Mutating a minibinder against a Sulfurovum acetyltransferase

The target is ribosomal-protein-alanine acetyltransferase from Sulfurovum: MIIRATQEHLNALVALENSLFPKDDFPLSRGSFSYHIKKNDLFVFMHEGEVAGYILWLKRKTYYRLYSLGVSAQCRGRGVAQMLLAYSFGLLKSPSYTLEVKMTNQRAISLYEKFGFRKQKILKNYYPNNRDGYLMRKQENDEIKKL

The starting binder has 94 residues: MSKKEKKEKREKIARQFVGQFMRFVEDLEDEKAKKAKKAFKKMIKNYRKYVETDDKKYLKKAKKYYRKLMKRIKEVFEGLVDENFFGYTEEEMD

Modelled complex:
């Protein structure tokens, strides 16, 4: 079940985030989650009463930016990331969507390509330890306007 | 630590400051974030001069703006921010 995050989810989001990302990957802080619950689009995937995943989007005039996406180890391989993305595209309408991803994260890149994201450019030294990333973009088709 | 090793360490720190800024702050548009962006620009300008020159006058200026930056970030995120939000603490800048 996917729902919009509230401040009641804050402790669980922080616990999940710290279980997923080592300090060297700079997990989102408690303050960051609290801010984005109030200001942006943060959704949680609930499994057996627990937060098992989340997706966070920032809205701009002409695009949404996927700011962060995390899925618990216990729910990995169950399509939770896919469900969070599909849920997001059903609610958050925009001419385009962007994200950044580590160049070496082929599993995430493949997932995003299935949803229509394409690599736009290389982000040199974007991630910790000077690792490169891709900027990826999903562009909505003008065919919807014709209908 | 050699002069070359010090410069390489500080270049890594500078790159990490920029990376964290671009990932988490640059795309924010509210008024409090605008002030944080101004503080970051002054901080990184002076820190890069410190990296280039090893002149502690620039480190002192960079640390001043780092403290202003962290104050503004805590205002944006309402005080729930780790001291290493930009990848390194003020103490690690030397």
């Amino acid at each position: 079940m996917i729902i919009r995050a509230t401040q009641e989810h804050l402790n669980a989001l922080v616990a999940l985030e710290n279980s997923l990302f080592p300090k060297d990957d700079f997990p989102l802080s408690r303050g960051s989650f609290s801010y984005h619950i109030k200001k942006n689009d943060l959704f949680v995937f609930m499994h057996e009463g627990e937060v098992a995943g989340y997706i966070l989007w920032l809205k701009r005039k002409t695009y949404y930016r996927l700011y962060s996406l995390g899925v618990s180890a216990q729910c990995r391989g169950r399509g939770v990331a896919q469900m969070l993305l599909a849920y997001s595209f059903g609610l958050l309408k925009s001419p385009s969507y962007t994200l950044e991803v580590k160049m070496t994260n082929q599993r995430a890149i493949s997932l995003y390509e299935k949803f229509g994201f394409r690599k736009q450019k290389i982000l040199k030294n974007y991630y910790p330890n000077n690792r490169d990333g891709y900027l990826m973009r999903k562009q909505e088709n003008d065919e919807i306007k014709k209908l | 630590m050699s002069k070359k090793e010090k410069k390489e360490k500080r270049e890594k720190i500078a790159r990490q400051f920029v990376g964290q800024f671009m990932r988490f702050v640059e795309d924010l548009e509210d008024e409090k974030a605008k002030k944080a962006k101004k503080a970051f620009k002054k901080m990184i300008k002076n820190y890069r001069k410190y990296v280039e020159t090893d002149d502690k006058k620039y480190l002192k200026k960079a640390k001043k703006y780092y403290r202003k930056l962290m104050k503004r970030i805590k205002e944006v995120f309402e005080g729930l921010v780790d001291e290493n939000f930009f990848g390194y603490t003020e103490e690690e800048m030397d």

The site includes a target loop (F26, L28), a helix (G31, S32, Y35, K38) and strands carrying R60, R65 and Y67. The binder faces it with helix 1, the following loop and the end of helix 3. All structures and binding effects here are computed, not measured. Each mutant is compared with the baseline, the best design so far, and mutations always name binder residues.

Does G87->K make the association less stable? Prediction: yes, plainly. Loop residue G87 only grazes target F26, and with lysine the model cannot place the binder reliably. The loop may need glycine's small size or flexibility.

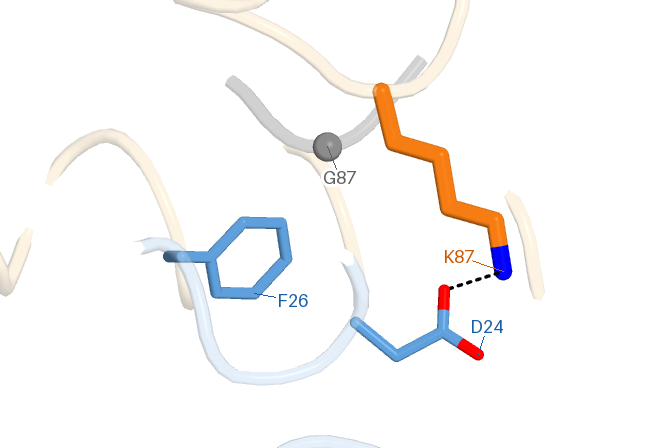
G87->K near target D24 and F26, with the old side chain gray, the new orange and target residues blue. These views use one predicted model apiece and draw its polar contacts as dashes; a bond that most other predictions lack is treated as absent in the text.

With V25->I + A33->S + L80->E, would the complex be more or less stable? Prediction: more stable, and this becomes the baseline. Helix 1 residue V25 and loop residue L80 brush target Y67 and S29, respectively; none of the new side chains makes a lasting contact. Binder D27 and E29 also lose some contact with target R60, so the contacts leave the gain unexplained.

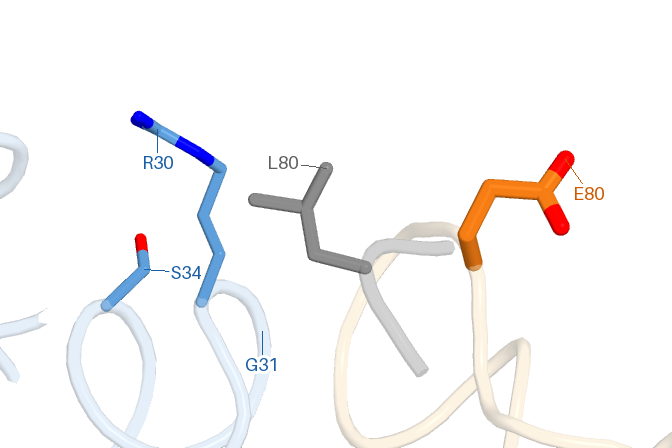
L80->E with target R30, G31 and S34.

Does D27->F affect binding? Prediction: yes, it weakens it greatly. Loop residue D27 forms salt bridges with target R60 and R65. Phenylalanine cannot pair with these positive charges, which probably explains why no dependable pose remains.

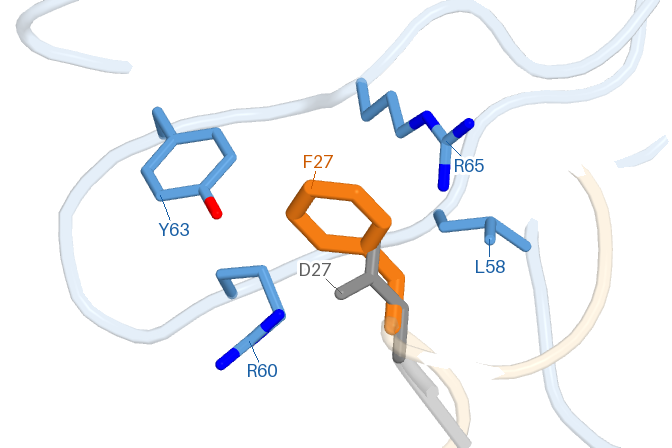
D27->F with target L58, R60, Y63 and R65.

Is the L28->V + V76->P mutant a better binder than the baseline? Prediction: no, far poorer. L28 in the loop and V76 in helix 3 both rest against target Y35, and the mutant's placement is uncertain. Valine shortens one side chain and proline may distort the helix; either could be responsible.

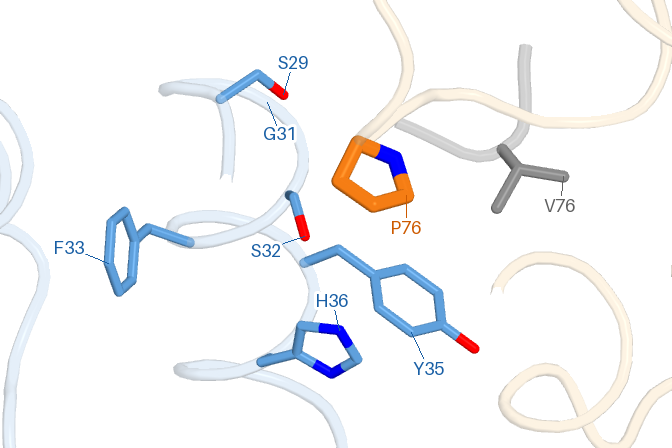
V76->P laid onto the earlier pose, near target G31, S32 and Y35.

Does R15->K destabilize the association? Prediction: no, stability is about the same, and the baseline stays. In helix 1, lysine keeps arginine's packing on target N125 but drops its hydrogen bond to N130. Elsewhere, binder E29 regains packing on target R60 and binder D82 pairs with target K23, perhaps compensating.

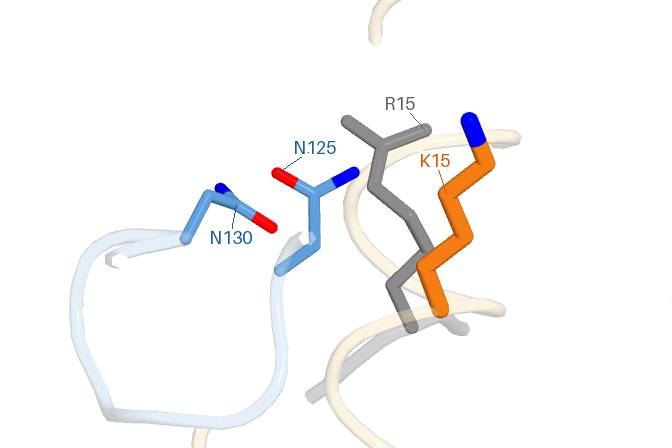
R15->K with target N125 and N130.

Would D27->N + V76->I + E78->Q make the complex more or less stable? Prediction: much less stable, with no trustworthy pose. The amides remove the charges that pair with target R60 and R65 (from D27) and K38 (from loop residue E78), while isoleucine adds bulk beside target Y35. Lost charge is a plausible cause, though no mutation is isolated.

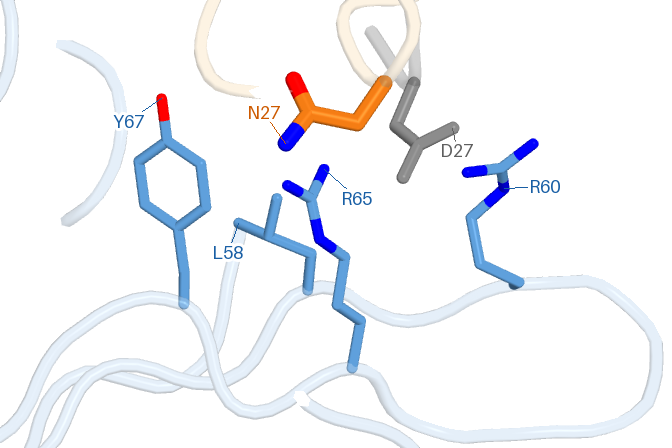
D27->N with target L58, R60, R65 and Y67.

Does Q16->V + F85->Y do anything to binding? Prediction: yes, it strengthens it, and both mutations join the baseline. In helix 1, Q16 skims target Y127, P128 and N129, whereas valine packs against P128. Loop position 85 touches target F26 lightly with either ring. The new nonpolar contact may help, but the pair shares the credit.

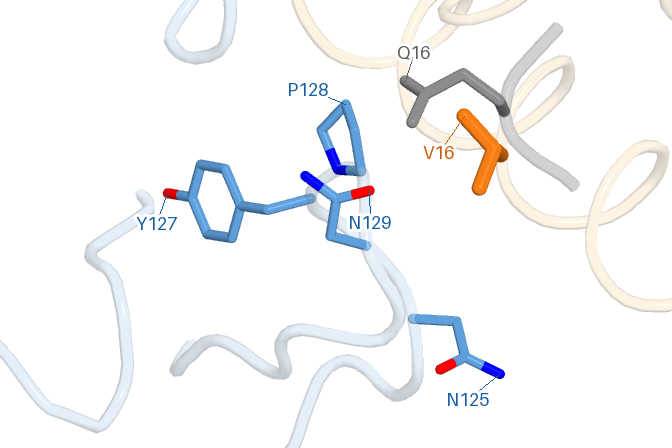
Q16->V with target N125, Y127, P128 and N129.

Does G19->V + L28->M + E78->K give a better binder? Prediction: no, a far poorer one that the model cannot dock convincingly. Valine adds bulk where helix 1 grazes target Y126, methionine reshapes the contact with target Y35, and lysine puts a like charge opposite target K38. Any of these could hurt.

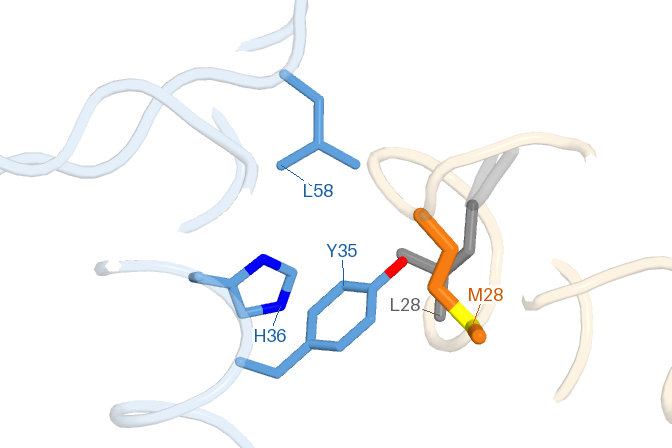
L28->M laid onto the earlier pose, with target Y35, H36 and L58.

Does V16->E + F24->S + L28->W make the association less stable? Prediction: yes, much less. V16 packs on target P128 and L28 on Y35, while helix 1 residue F24 lies against target F26, L28 and Y67. All these nonpolar contacts are altered together, so the loss of a reliable pose cannot be pinned on one.

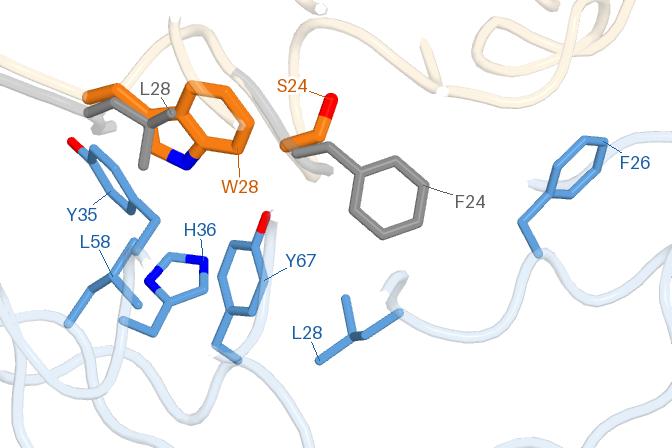
F24->S + L28->W laid onto the earlier pose, near target F26, L28, Y35 and Y67.

With V76->M + F77->L + E80->T, is the complex more or less stable? Prediction: far less stable, and its arrangement is unclear. V76 meets target Y35, its helix 3 neighbor F77 covers target G31, S32 and Y35, and E80 brushes target S29. The replacements at 76 and 77 remain hydrophobic, suggesting that shape may matter too.

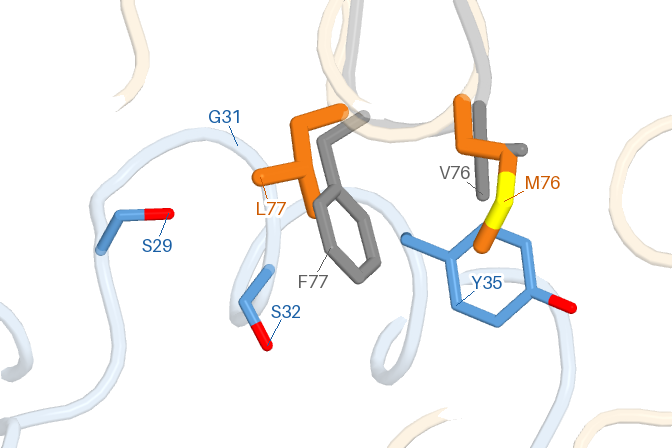
F77->L + V76->M laid onto the earlier pose, with target S29, G31, S32 and Y35.

Does R15->Y + D27->S + Y85->K change binding? Prediction: yes, it weakens it sharply, leaving no settled pose. The original residues touch target N125, the R60 and R65 pair, and F26, respectively. Removing the charge at 27 is again a suspect, although the other mutations may contribute.

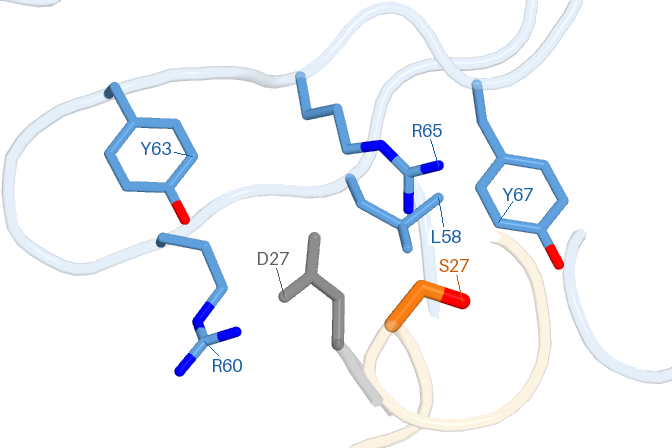
D27->S laid onto the earlier pose, near target R60, R65 and Y67.

Is the G19->I + F24->L version better than the baseline? Prediction: no, far poorer, with an uncertain placement. Isoleucine may crowd target Y126, and leucine replaces the ring lying against target F26, L28 and Y67. Their effects cannot be separated.

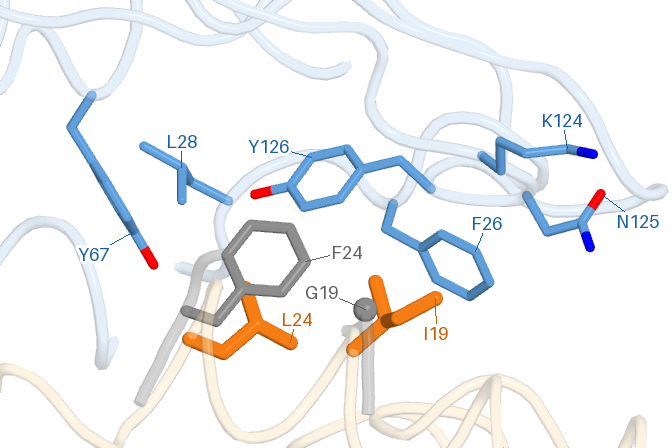
F24->L + G19->I near target F26, L28, Y67 and Y126.

Does R23->K + F77->R + E78->Y destabilize the association? Prediction: yes, severely, and no credible pose emerges. R23 in helix 1 packs on target Y126 and Y127, and its backbone hydrogen-bonds to target R65. Lysine keeps that residue's charge, but the other mutations put a charge against target Y35 and remove the partner of target K38, so the cause is ambiguous.

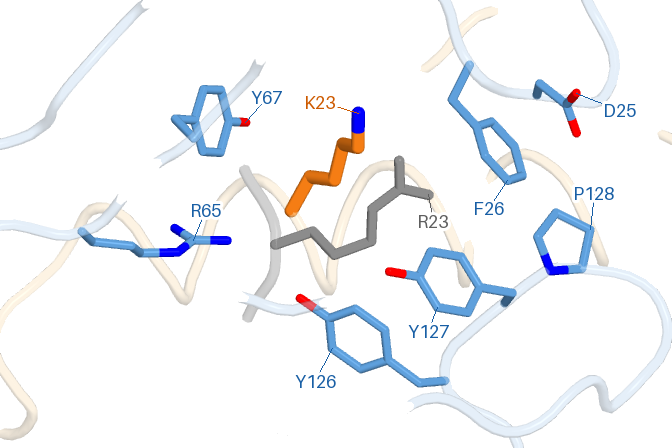
R23->K near target F26, R65, Y126 and Y127.

Would K12->L + F77->V + E78->A leave the complex more or less stable? Prediction: much less stable, without a well-defined pose. K12 in helix 1 packs on target N130. Alongside its replacement, valine offers less surface to target G31, S32 and Y35, and alanine cannot pair with K38; the losses may add up.

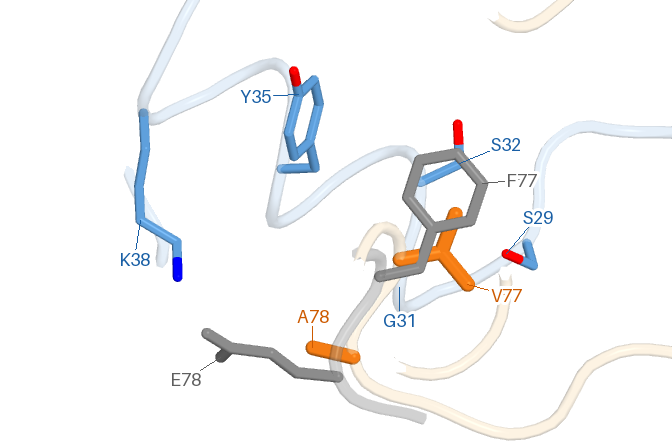
F77->V + E78->A laid onto the earlier pose, near target S32, Y35 and K38.

Does F24->D do anything to binding? Prediction: yes, it strengthens it greatly and sets a new baseline. The pose shifts. Where phenylalanine lay against target F26, L28 and Y67, aspartate hydrogen-bonds to target S29, including its backbone, and packs on S32. Binder R23 now packs on target F26 and L28 and bonds to the F26 backbone. Its backbone bond to target R65 goes, as do binder K12's contact with N130 and V16's with P128.

A short carboxylate suits backbone NH and serine hydroxyl groups, which probably favors the new pose. The earlier serine and leucine lack that charge and came with other mutations, so they never showed that the ring was essential.

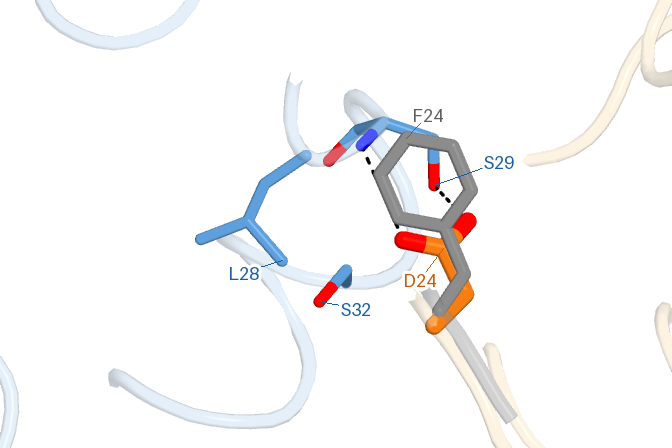
F24->D with target L28, S29 and S32, the old binder laid onto the new pose.

Is the D27->E mutant a better binder? Prediction: no, they are on par, so D27 stays. Both acids make a backbone hydrogen bond to target R60, pair with R65 and pack on Y67. Glutamate adds a salt bridge to R60 and packing on R65 without a clear benefit, suggesting that charge matters more than length here.

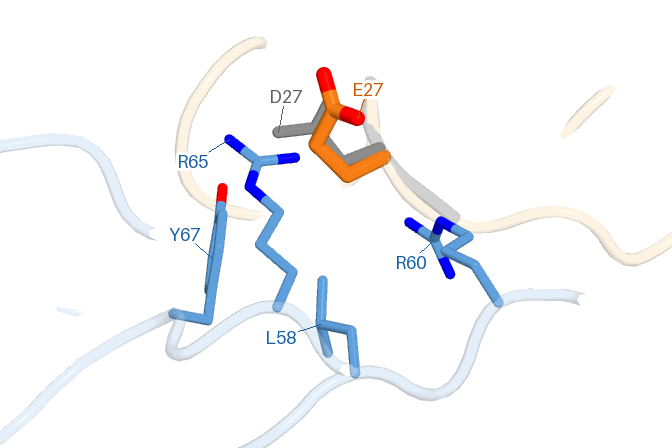
D27->E with target L58, R60, R65 and Y67.

Does D30->E make the association less stable? Prediction: yes, much less. Loop residue D30 hydrogen-bonds to target Y35 and packs against it; glutamate keeps only the bond. Binder E80 also loses its salt bridge to target R30 and its backbone bond to G31. The longer side chain may nudge the binder out of place.

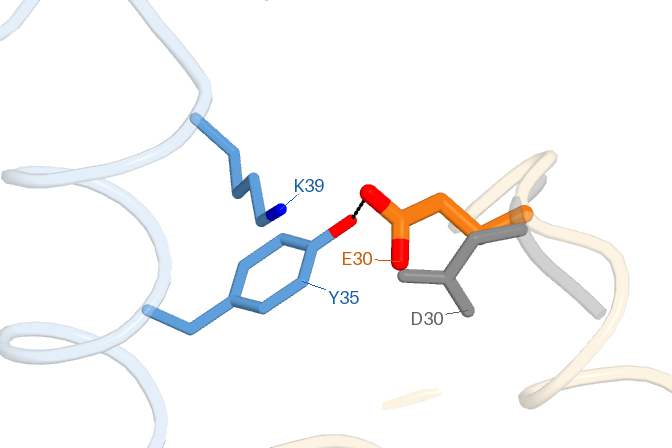
D30->E with target Y35 and K39.

With F77->Y, would the complex be more or less stable? Prediction: plainly less stable. Tyrosine still covers target G31, S32 and Y35, but binder E80 loses its backbone bond to G31. The added hydroxyl may disturb a close fit.

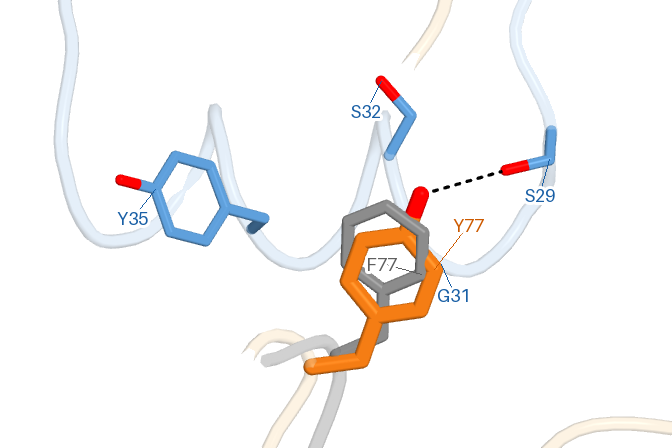
F77->Y with target S29, G31, S32 and Y35.

The best design, predicted to bind far better than the start and with a confidently modelled interface, carries Q16->V + F24->D + V25->I + A33->S + L80->E + F85->Y: MSKKEKKEKREKIARVFVGQFMRDIEDLEDEKSKKAKKAFKKMIKNYRKYVETDDKKYLKKAKKYYRKLMKRIKEVFEGEVDENYFGYTEEEMD

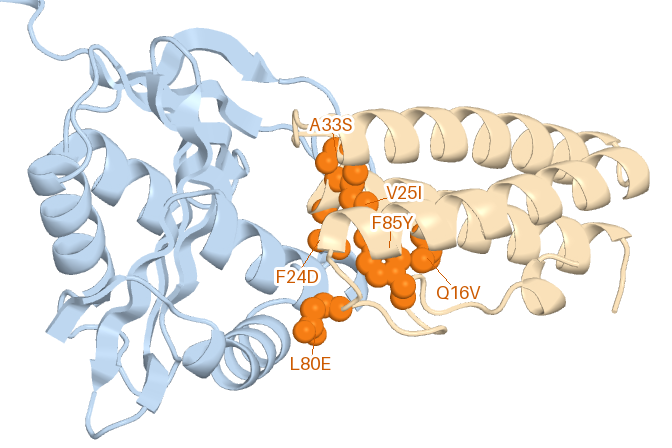
The final complex, target pale blue and binder pale orange, with side chains that differ from the start as orange spheres.

What does this target want? The predictions favor aspartate at binder position 24, bonding to target S29, with binder R23 lying across target F26 and L28 and reaching E17 and S68. They favor acids opposite the target's positive charges: aspartate or glutamate at 27 for R65, and glutamates at 29 for R60, 78 for K38 and 80 for R30. Around target Y35, they favor nonpolar L28, V76 and F77 and the short acid D30. Of these positions, only 24, 27, 30 and 77 are mutated alone, so the rest are less certain.

The predictions argue against removing the charge at 27, lengthening D30, adding a hydroxyl to F77 and, at least in the starting design, putting lysine at 87.